User: The surface this antibody Fv covers is a patch of loops on a virion-associated phage protein.

Target: MSAASNYTEDNVINALLRGIPFPLPNKTYISLHTADPGDTGAGEVKLTDWPGYVRRAAEGDAGAIGDGWAPPNDGVSTLLKQVLYPMMNGASAVTITHFGIWDAANGGNYLCGASLYSSRTLNPGDVFVFDVASLTVRML

Starting design: VH: QITLKESGPTLVKPTQTLTLTCTVSGFSVAKSVIHWIRQPPGKALEWLGVILVLDYKTYNAAFMSRLTITKDNSKNQVVLTMNNMDPVDTATYYCARLGDSEDKEHYWGQGTLVTVSS VL: DIQMTQSPSSLSASVGDRVTITCKASQDVDESLAWYQQKPGKAPKLLIYDASKRATGVPDRFSGSGYGTDFTFTISSLQPEDIATYFCQQLRSFPFTFGQGTKLEIK

Backbone model:
Amino acid sequence: MSAASNYTEDNVINALLRGIPFPLPNKTYISLHTADPGDTGAGEVKLTDWPGYVRRAAEGDAGAIGDGWAPPNDGVSTLLKQVLYPMMNGASAVTITHFGIWDAANGGNYLCGASLYSSRTLNPGDVFVFDVASLTVRML
Amino acid sequence: QITLKESGPTLVKPTQTLTLTCTVSGFSVAKSVIHWIRQPPGKALEWLGVILVLDYKTYNAAFMSRLTITKDNSKNQVVLTMNNMDPVDTATYYCARLGDSEDKEHYWGQGTLVTVSS
Amino acid sequence: DIQMTQSPSSLSASVGDRVTITCKASQDVDESLAWYQQKPGKAPKLLIYDASKRATGVPDRFSGSGYGTDFTFTISSLQPEDIATYFCQQLRSFPFTFGQGTKLEIK
């Protein structure tokens, strides 16, 4: 199930019903998860399993907010750029089942997430990538 | 039985280079992630760096200009080299394998005290 | 770097007392937090991993809780052999940083 976070839900209500603007992220950072992120962004890949892991901005290093996701159509947006993660350099296999979206490269606010179309197991030396249009975000 | 043991000099003069060896038994360093951590007397532990699978390395920025970590797979050893030692670098030095999803246990060496003194 | 701030820095308690130590991270570390016991002249011994899970062979009196930035370590009934220094460590981001420690003494 694709789901907005508690943070996003509250900000949408504030923006729609209370006149409080939703804070604009500088970029949208895509996290990888080994379990369902739920409402809070849990289950993100651990550095003890994948020491080289970092979140990657959908907009890319040089891009700005708006560059990473297509204009919505009927509440759906898709990834516009390839997103490449560092090589898996841990000792143990890592199975990616979900993704999340955050407003910061580290910490920050969890915005939304969903399951991957199919899970992917990474062994040491493997490279993970989201191809153009391989991710969709849907607001219900 | 998994063990790690640090060996090397216990006394180093200021400006000299420290070389410590972590000898590992019970698993292969080639397929492992090994950390170096130190503890100055009476102070908190400090993470120095890590050598990863495929010999990738990440160092603490505070030490990266003078720190090198390497593996010798044929001897099942990990080597720490730290240049330009100073008395503030006096500490007990540990090598460790920290837990992951396949083995939650942490394995630390006994530590070796290195004193940096004229 | 993520700073780990531990409270208290030292504490004195009686056998049978409940002991609580806290650790605060300067940034969100999710559940990627460990607690260690260290006795003089020894390497740290892992007690708790993933904030709340007890390592193998660790007695039930040791427990941990928390998520994000605020973490608590508890000894439910202090025993004489629990005299040690206790540290937290975050494992969310390099460098893996440690709390400054809490020295625990028996009255």

How do they meet?

Expert: The light chain (LC) lies mainly along target E44 to P51, while the heavy chain (HC) spans target T48 to P51 and N89 to S92. Numbering is sequential along each chain. All structures and outcomes here are computational predictions, assessed at the interface, rather than measurements.

User: What does L to K at LC position 91 do?

Expert: Predicted binding is greatly reduced. This CDR-L3 leucine rests against target T48, and the lysine candidate has no reliable placement. A charge is probably costly in that nonpolar contact.

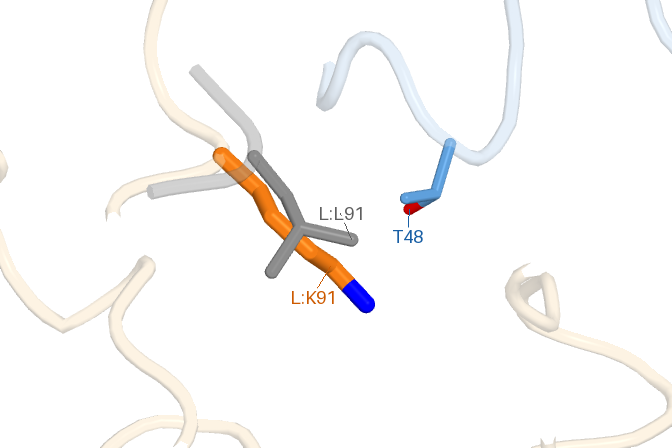
L to K at LC position 91 beside target T48, with the old side chain gray, the new one orange and the target blue. Each close-up shows one of several predicted models, with close polar atoms joined by dashes; only those that persist from model to model count as bonds in the text.

User: And R to L at LC position 92?

Expert: It comes out far behind the start in the prediction. The arginine forms a salt bridge with target E44, despite lying near target R55. Leucine cannot offer such polar contacts, which may be why its binding position is uncertain.

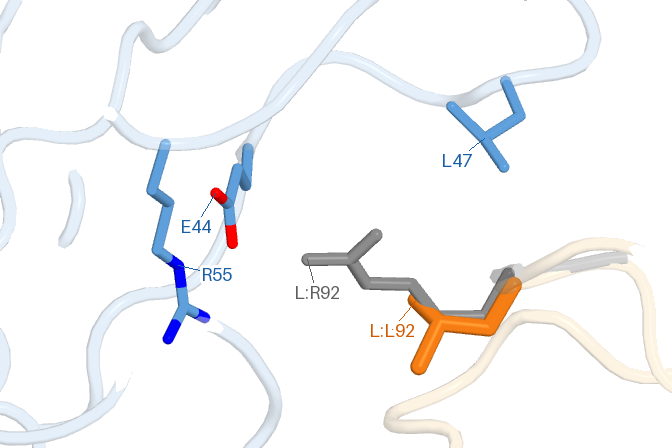
R to L at LC position 92, with target E44, L47 and R55.

User: What about G to Q at HC position 99?

Expert: This mutation is predicted to impair binding severely. The CDR-H3 glycine only grazes target T48, and glutamine yields no dependable pose. The loop may need glycine's small size or flexibility.

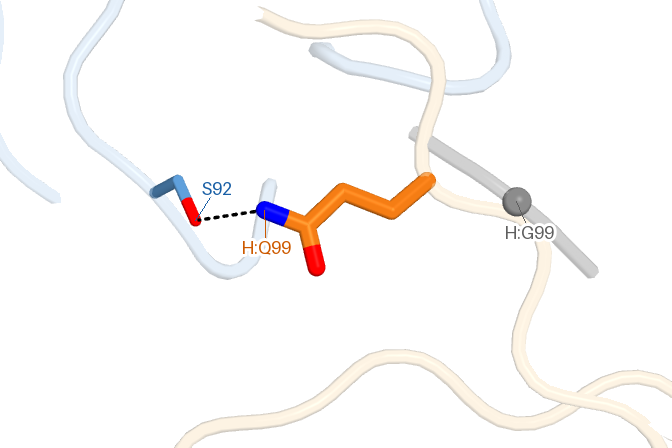
G to Q at HC position 99, with target S92.

User: Suppose HC takes V to S at position 53 and Y to L at position 56?

Expert: The pair scores below the start. In CDR-H2, V53 packs against target G90 and A91, while Y56 skims target M87 and N89. The candidate cannot be placed confidently, and neither mutation can be blamed alone.

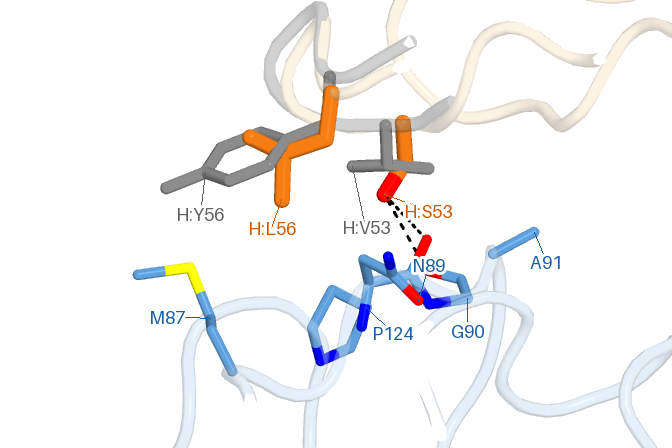
V to S at HC position 53 and Y to L at HC position 56, with target M87, N89, G90 and A91.

User: How does S to D at LC position 32 fare?

Expert: It comes out far ahead in the prediction and becomes the current lead. The CDR-L1 serine hardly reaches target K46, whereas aspartate packs against it and forms a salt bridge, apparently completing an acidic cluster with LC E31 and D50. LC R92 also gains a hydrogen bond to the target V45 backbone and is no longer close to the like-charged target R55.

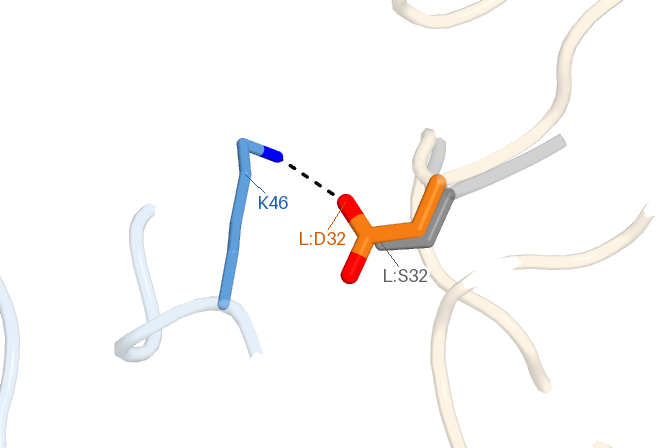
S to D at LC position 32, with target K46.

User: And E to D at LC position 31?

Expert: Predicted binding is essentially unchanged. Either acid forms a salt bridge with target K46, so length seems to matter little. The current lead keeps glutamate.

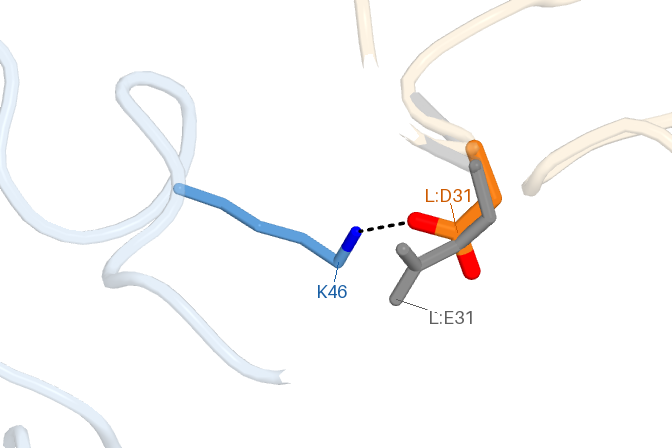
E to D at LC position 31, with target K46.

User: What happens with L to H at HC position 52?

Expert: Predicted binding is improved, and histidine is carried forward. Both side chains lie against target P51 and N89. HC V33 gains packing on target P51, but HC D100 loses its hydrogen bond to target S92, and LC R92 its salt bridge with target E44. These mixed changes do not clearly explain the gain.

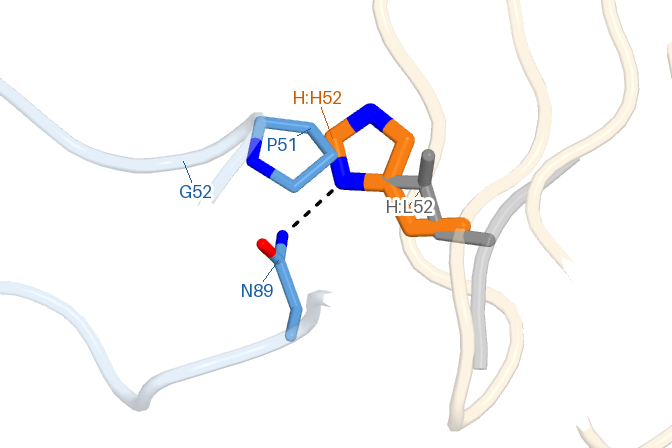
L to H at HC position 52, with target P51, G52 and N89.

User: What about V to D at HC position 53?

Expert: It scores far below the current lead, with no trustworthy pose. Valine sits against target G90 and A91, and its backbone hydrogen bonds to that of target N89. Aspartate would probably shed water there without finding a compensating charge.

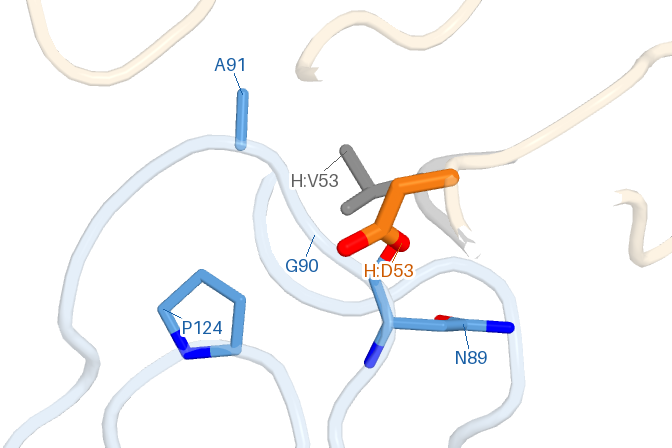
V to D at HC position 53, overlaid on the earlier design's pose, with target N89, G90 and A91.

User: And S to N at HC position 101 with F to L at LC position 96?

Expert: Together they are predicted to impair binding greatly. Asparagine keeps the backbone hydrogen bond to target D49 but trades serine's side-chain bond for bonds to target S92 and the A93 backbone. Phenylalanine covers target L47 and T48, whereas leucine merely brushes L47. Lost packing may outweigh the new bonds, though the two effects are not separated.

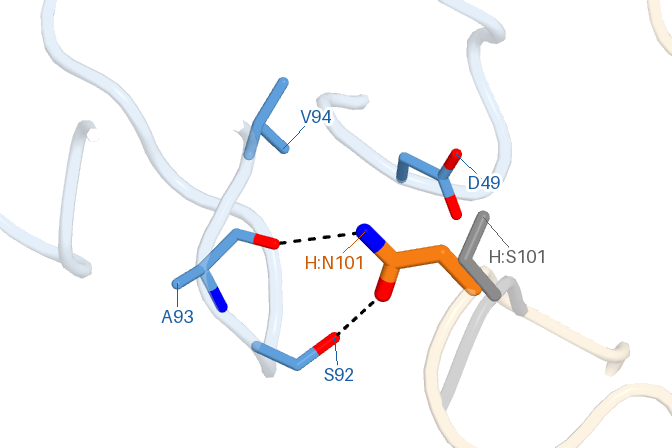
S to N at HC position 101, with target D49, S92 and A93.

User: What does E to D at LC position 31 do with HC H52 present?

Expert: It scores about level with the current lead. The salt bridge to target K46 again persists, and glutamate stays.

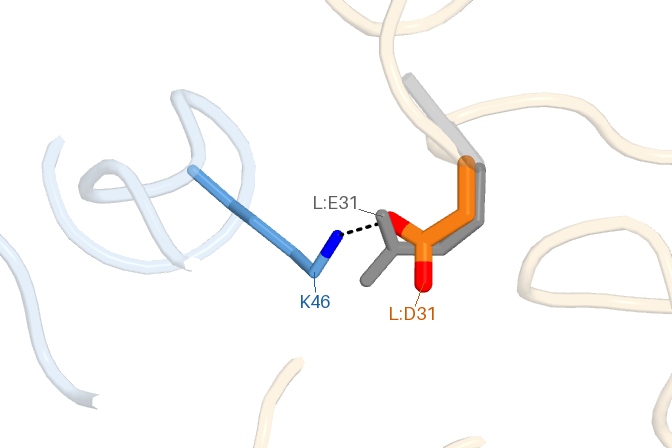
E to D at LC position 31, beside target K46.

User: How about D to Q at LC position 32?

Expert: Predicted binding is reduced. Glutamine still lies against target K46 but loses the salt bridge, suggesting, as serine does, that charge matters here. LC R92 also gives up the target V45 backbone and returns to target E44 and R55.

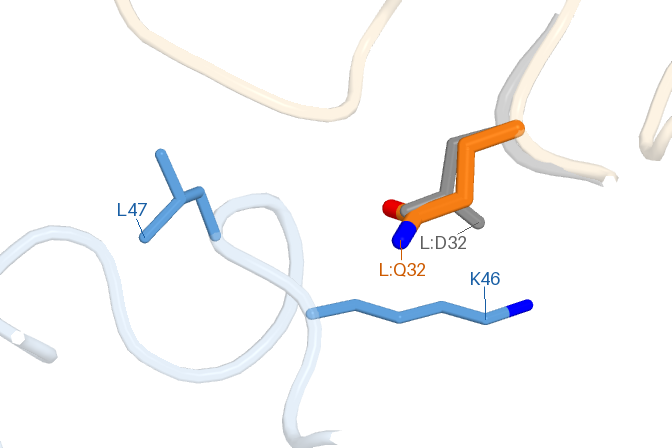
D to Q at LC position 32, with target K46 and L47.

User: Suppose LC takes R to N at position 92 and S to N at position 93?

Expert: That candidate comes out behind in the prediction. LC N92 loses the hydrogen bond to target V45 and only grazes target L47. Position 93 stays peripheral, adding a faint touch on target N106. The lost bond is a plausible cause, but is not isolated.

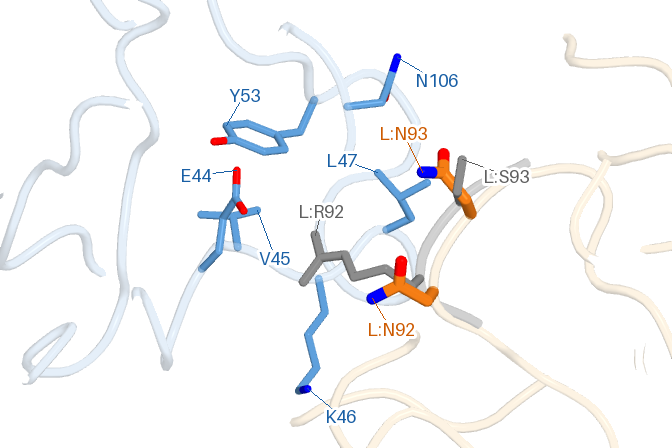
R to N at LC position 92 and S to N at LC position 93, with target V45, L47 and N106.

User: And R to Y at LC position 92?

Expert: It scores far below the current lead. Tyrosine exchanges the bond to target V45 for glancing contacts with target E44, L47, R55 and G107. Arginine's long, flexible reach and charged tip seem hard to replace.

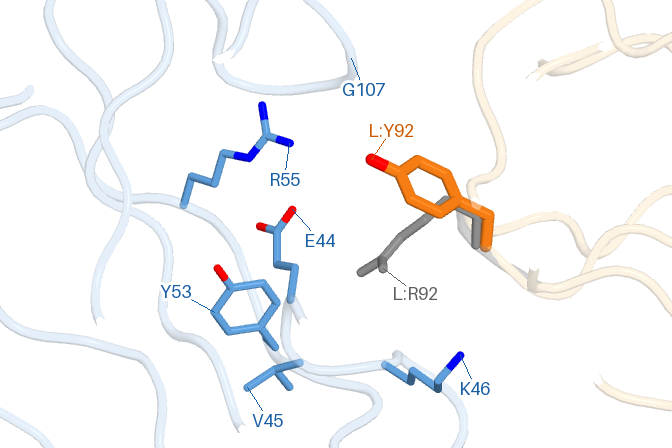
R to Y at LC position 92, with target E44, V45, R55 and G107.

User: What about V to I at HC position 33 with D to E at HC position 100?

Expert: The combination is predicted to impair binding. In CDR-H1, isoleucine extends the packing from target P51 to G90 and A91. Glutamate, however, loses aspartate's close fit on target T48, and HC S101 loses a hydrogen bond to target D49. A disturbed CDR-H3 may be responsible, though either mutation could contribute.

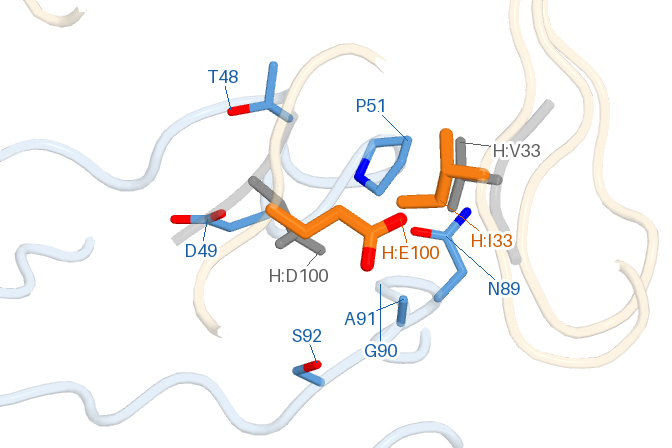
V to I at HC position 33 and D to E at HC position 100, with target T48, D49, P51, G90 and A91.

User: How does G to N at HC position 99 fare?

Expert: Predicted binding is sharply reduced. Glycine skims target T48, and asparagine adds light touches on target D49, A91 and S92. The contacts do not explain the drop, but as with glutamine, a side chain may strain the loop.

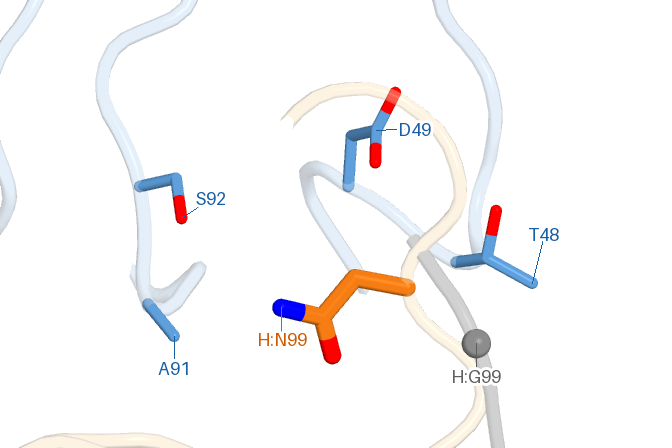
G to N at HC position 99, with target T48, D49, A91 and S92.

User: And H to D at HC position 52 with F to Y at LC position 94?

Expert: This candidate comes out ahead in the prediction and becomes the current lead. Aspartate keeps the packing on target P51 and N89 and adds a hydrogen bond to N89. Tyrosine stays against target L47 and P51 and adds one to the P51 backbone. HC V53 and L54 also settle against target N89, and HC D100 regains its bond to target S92. Adding polar contacts while preserving packing probably helps, but neither mutation earns sole credit.

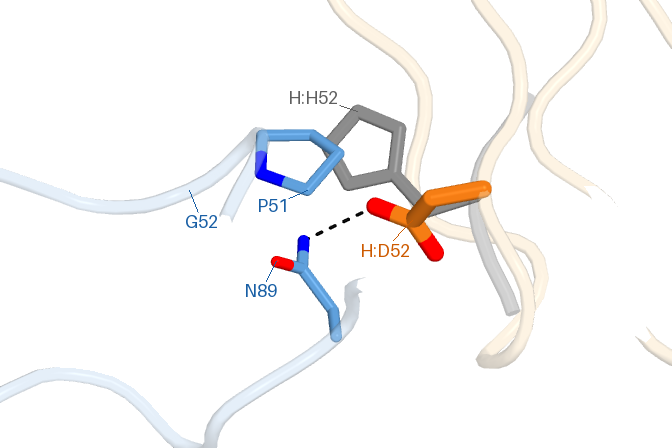
H to D at HC position 52, with target P51, G52 and N89.

User: Which design is best overall?

Expert: That latest candidate, which scores far above the start in the prediction. It carries S to D at LC position 32, F to Y at LC position 94 and, by way of histidine, L to D at HC position 52.

Final design: VH: QITLKESGPTLVKPTQTLTLTCTVSGFSVAKSVIHWIRQPPGKALEWLGVIDVLDYKTYNAAFMSRLTITKDNSKNQVVLTMNNMDPVDTATYYCARLGDSEDKEHYWGQGTLVTVSS VL: DIQMTQSPSSLSASVGDRVTITCKASQDVDEDLAWYQQKPGKAPKLLIYDASKRATGVPDRFSGSGYGTDFTFTISSLQPEDIATYFCQQLRSYPFTFGQGTKLEIK

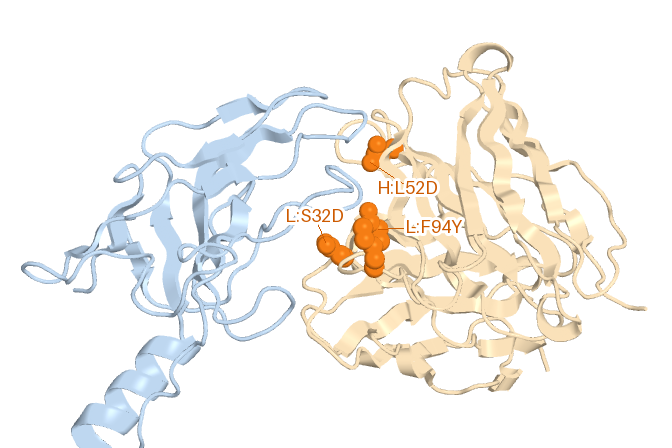
The whole final complex, with the target pale blue, the binder pale orange and side chains that differ from the start as orange spheres.

User: What does this target want from a binder?

Expert: The predictions favor acids around target K46, namely LC D32, D50 and either acid at position 31, with LC R92 reaching the target V45 backbone. Target L47, T48 and P51 suit nonpolar and aromatic partners such as LC L91, Y94 and F96. Along target N89 to A91, the favored design pairs a hydrogen-bonding HC D52 with a nonpolar HC V53, while CDR-H3 keeps G99, D100 and S101 beside target D49 and S92.

The predictions argue against lysine at LC position 91, aspartate at HC position 53, larger residues at HC position 99, a neutral residue at LC position 32 and replacing LC R92.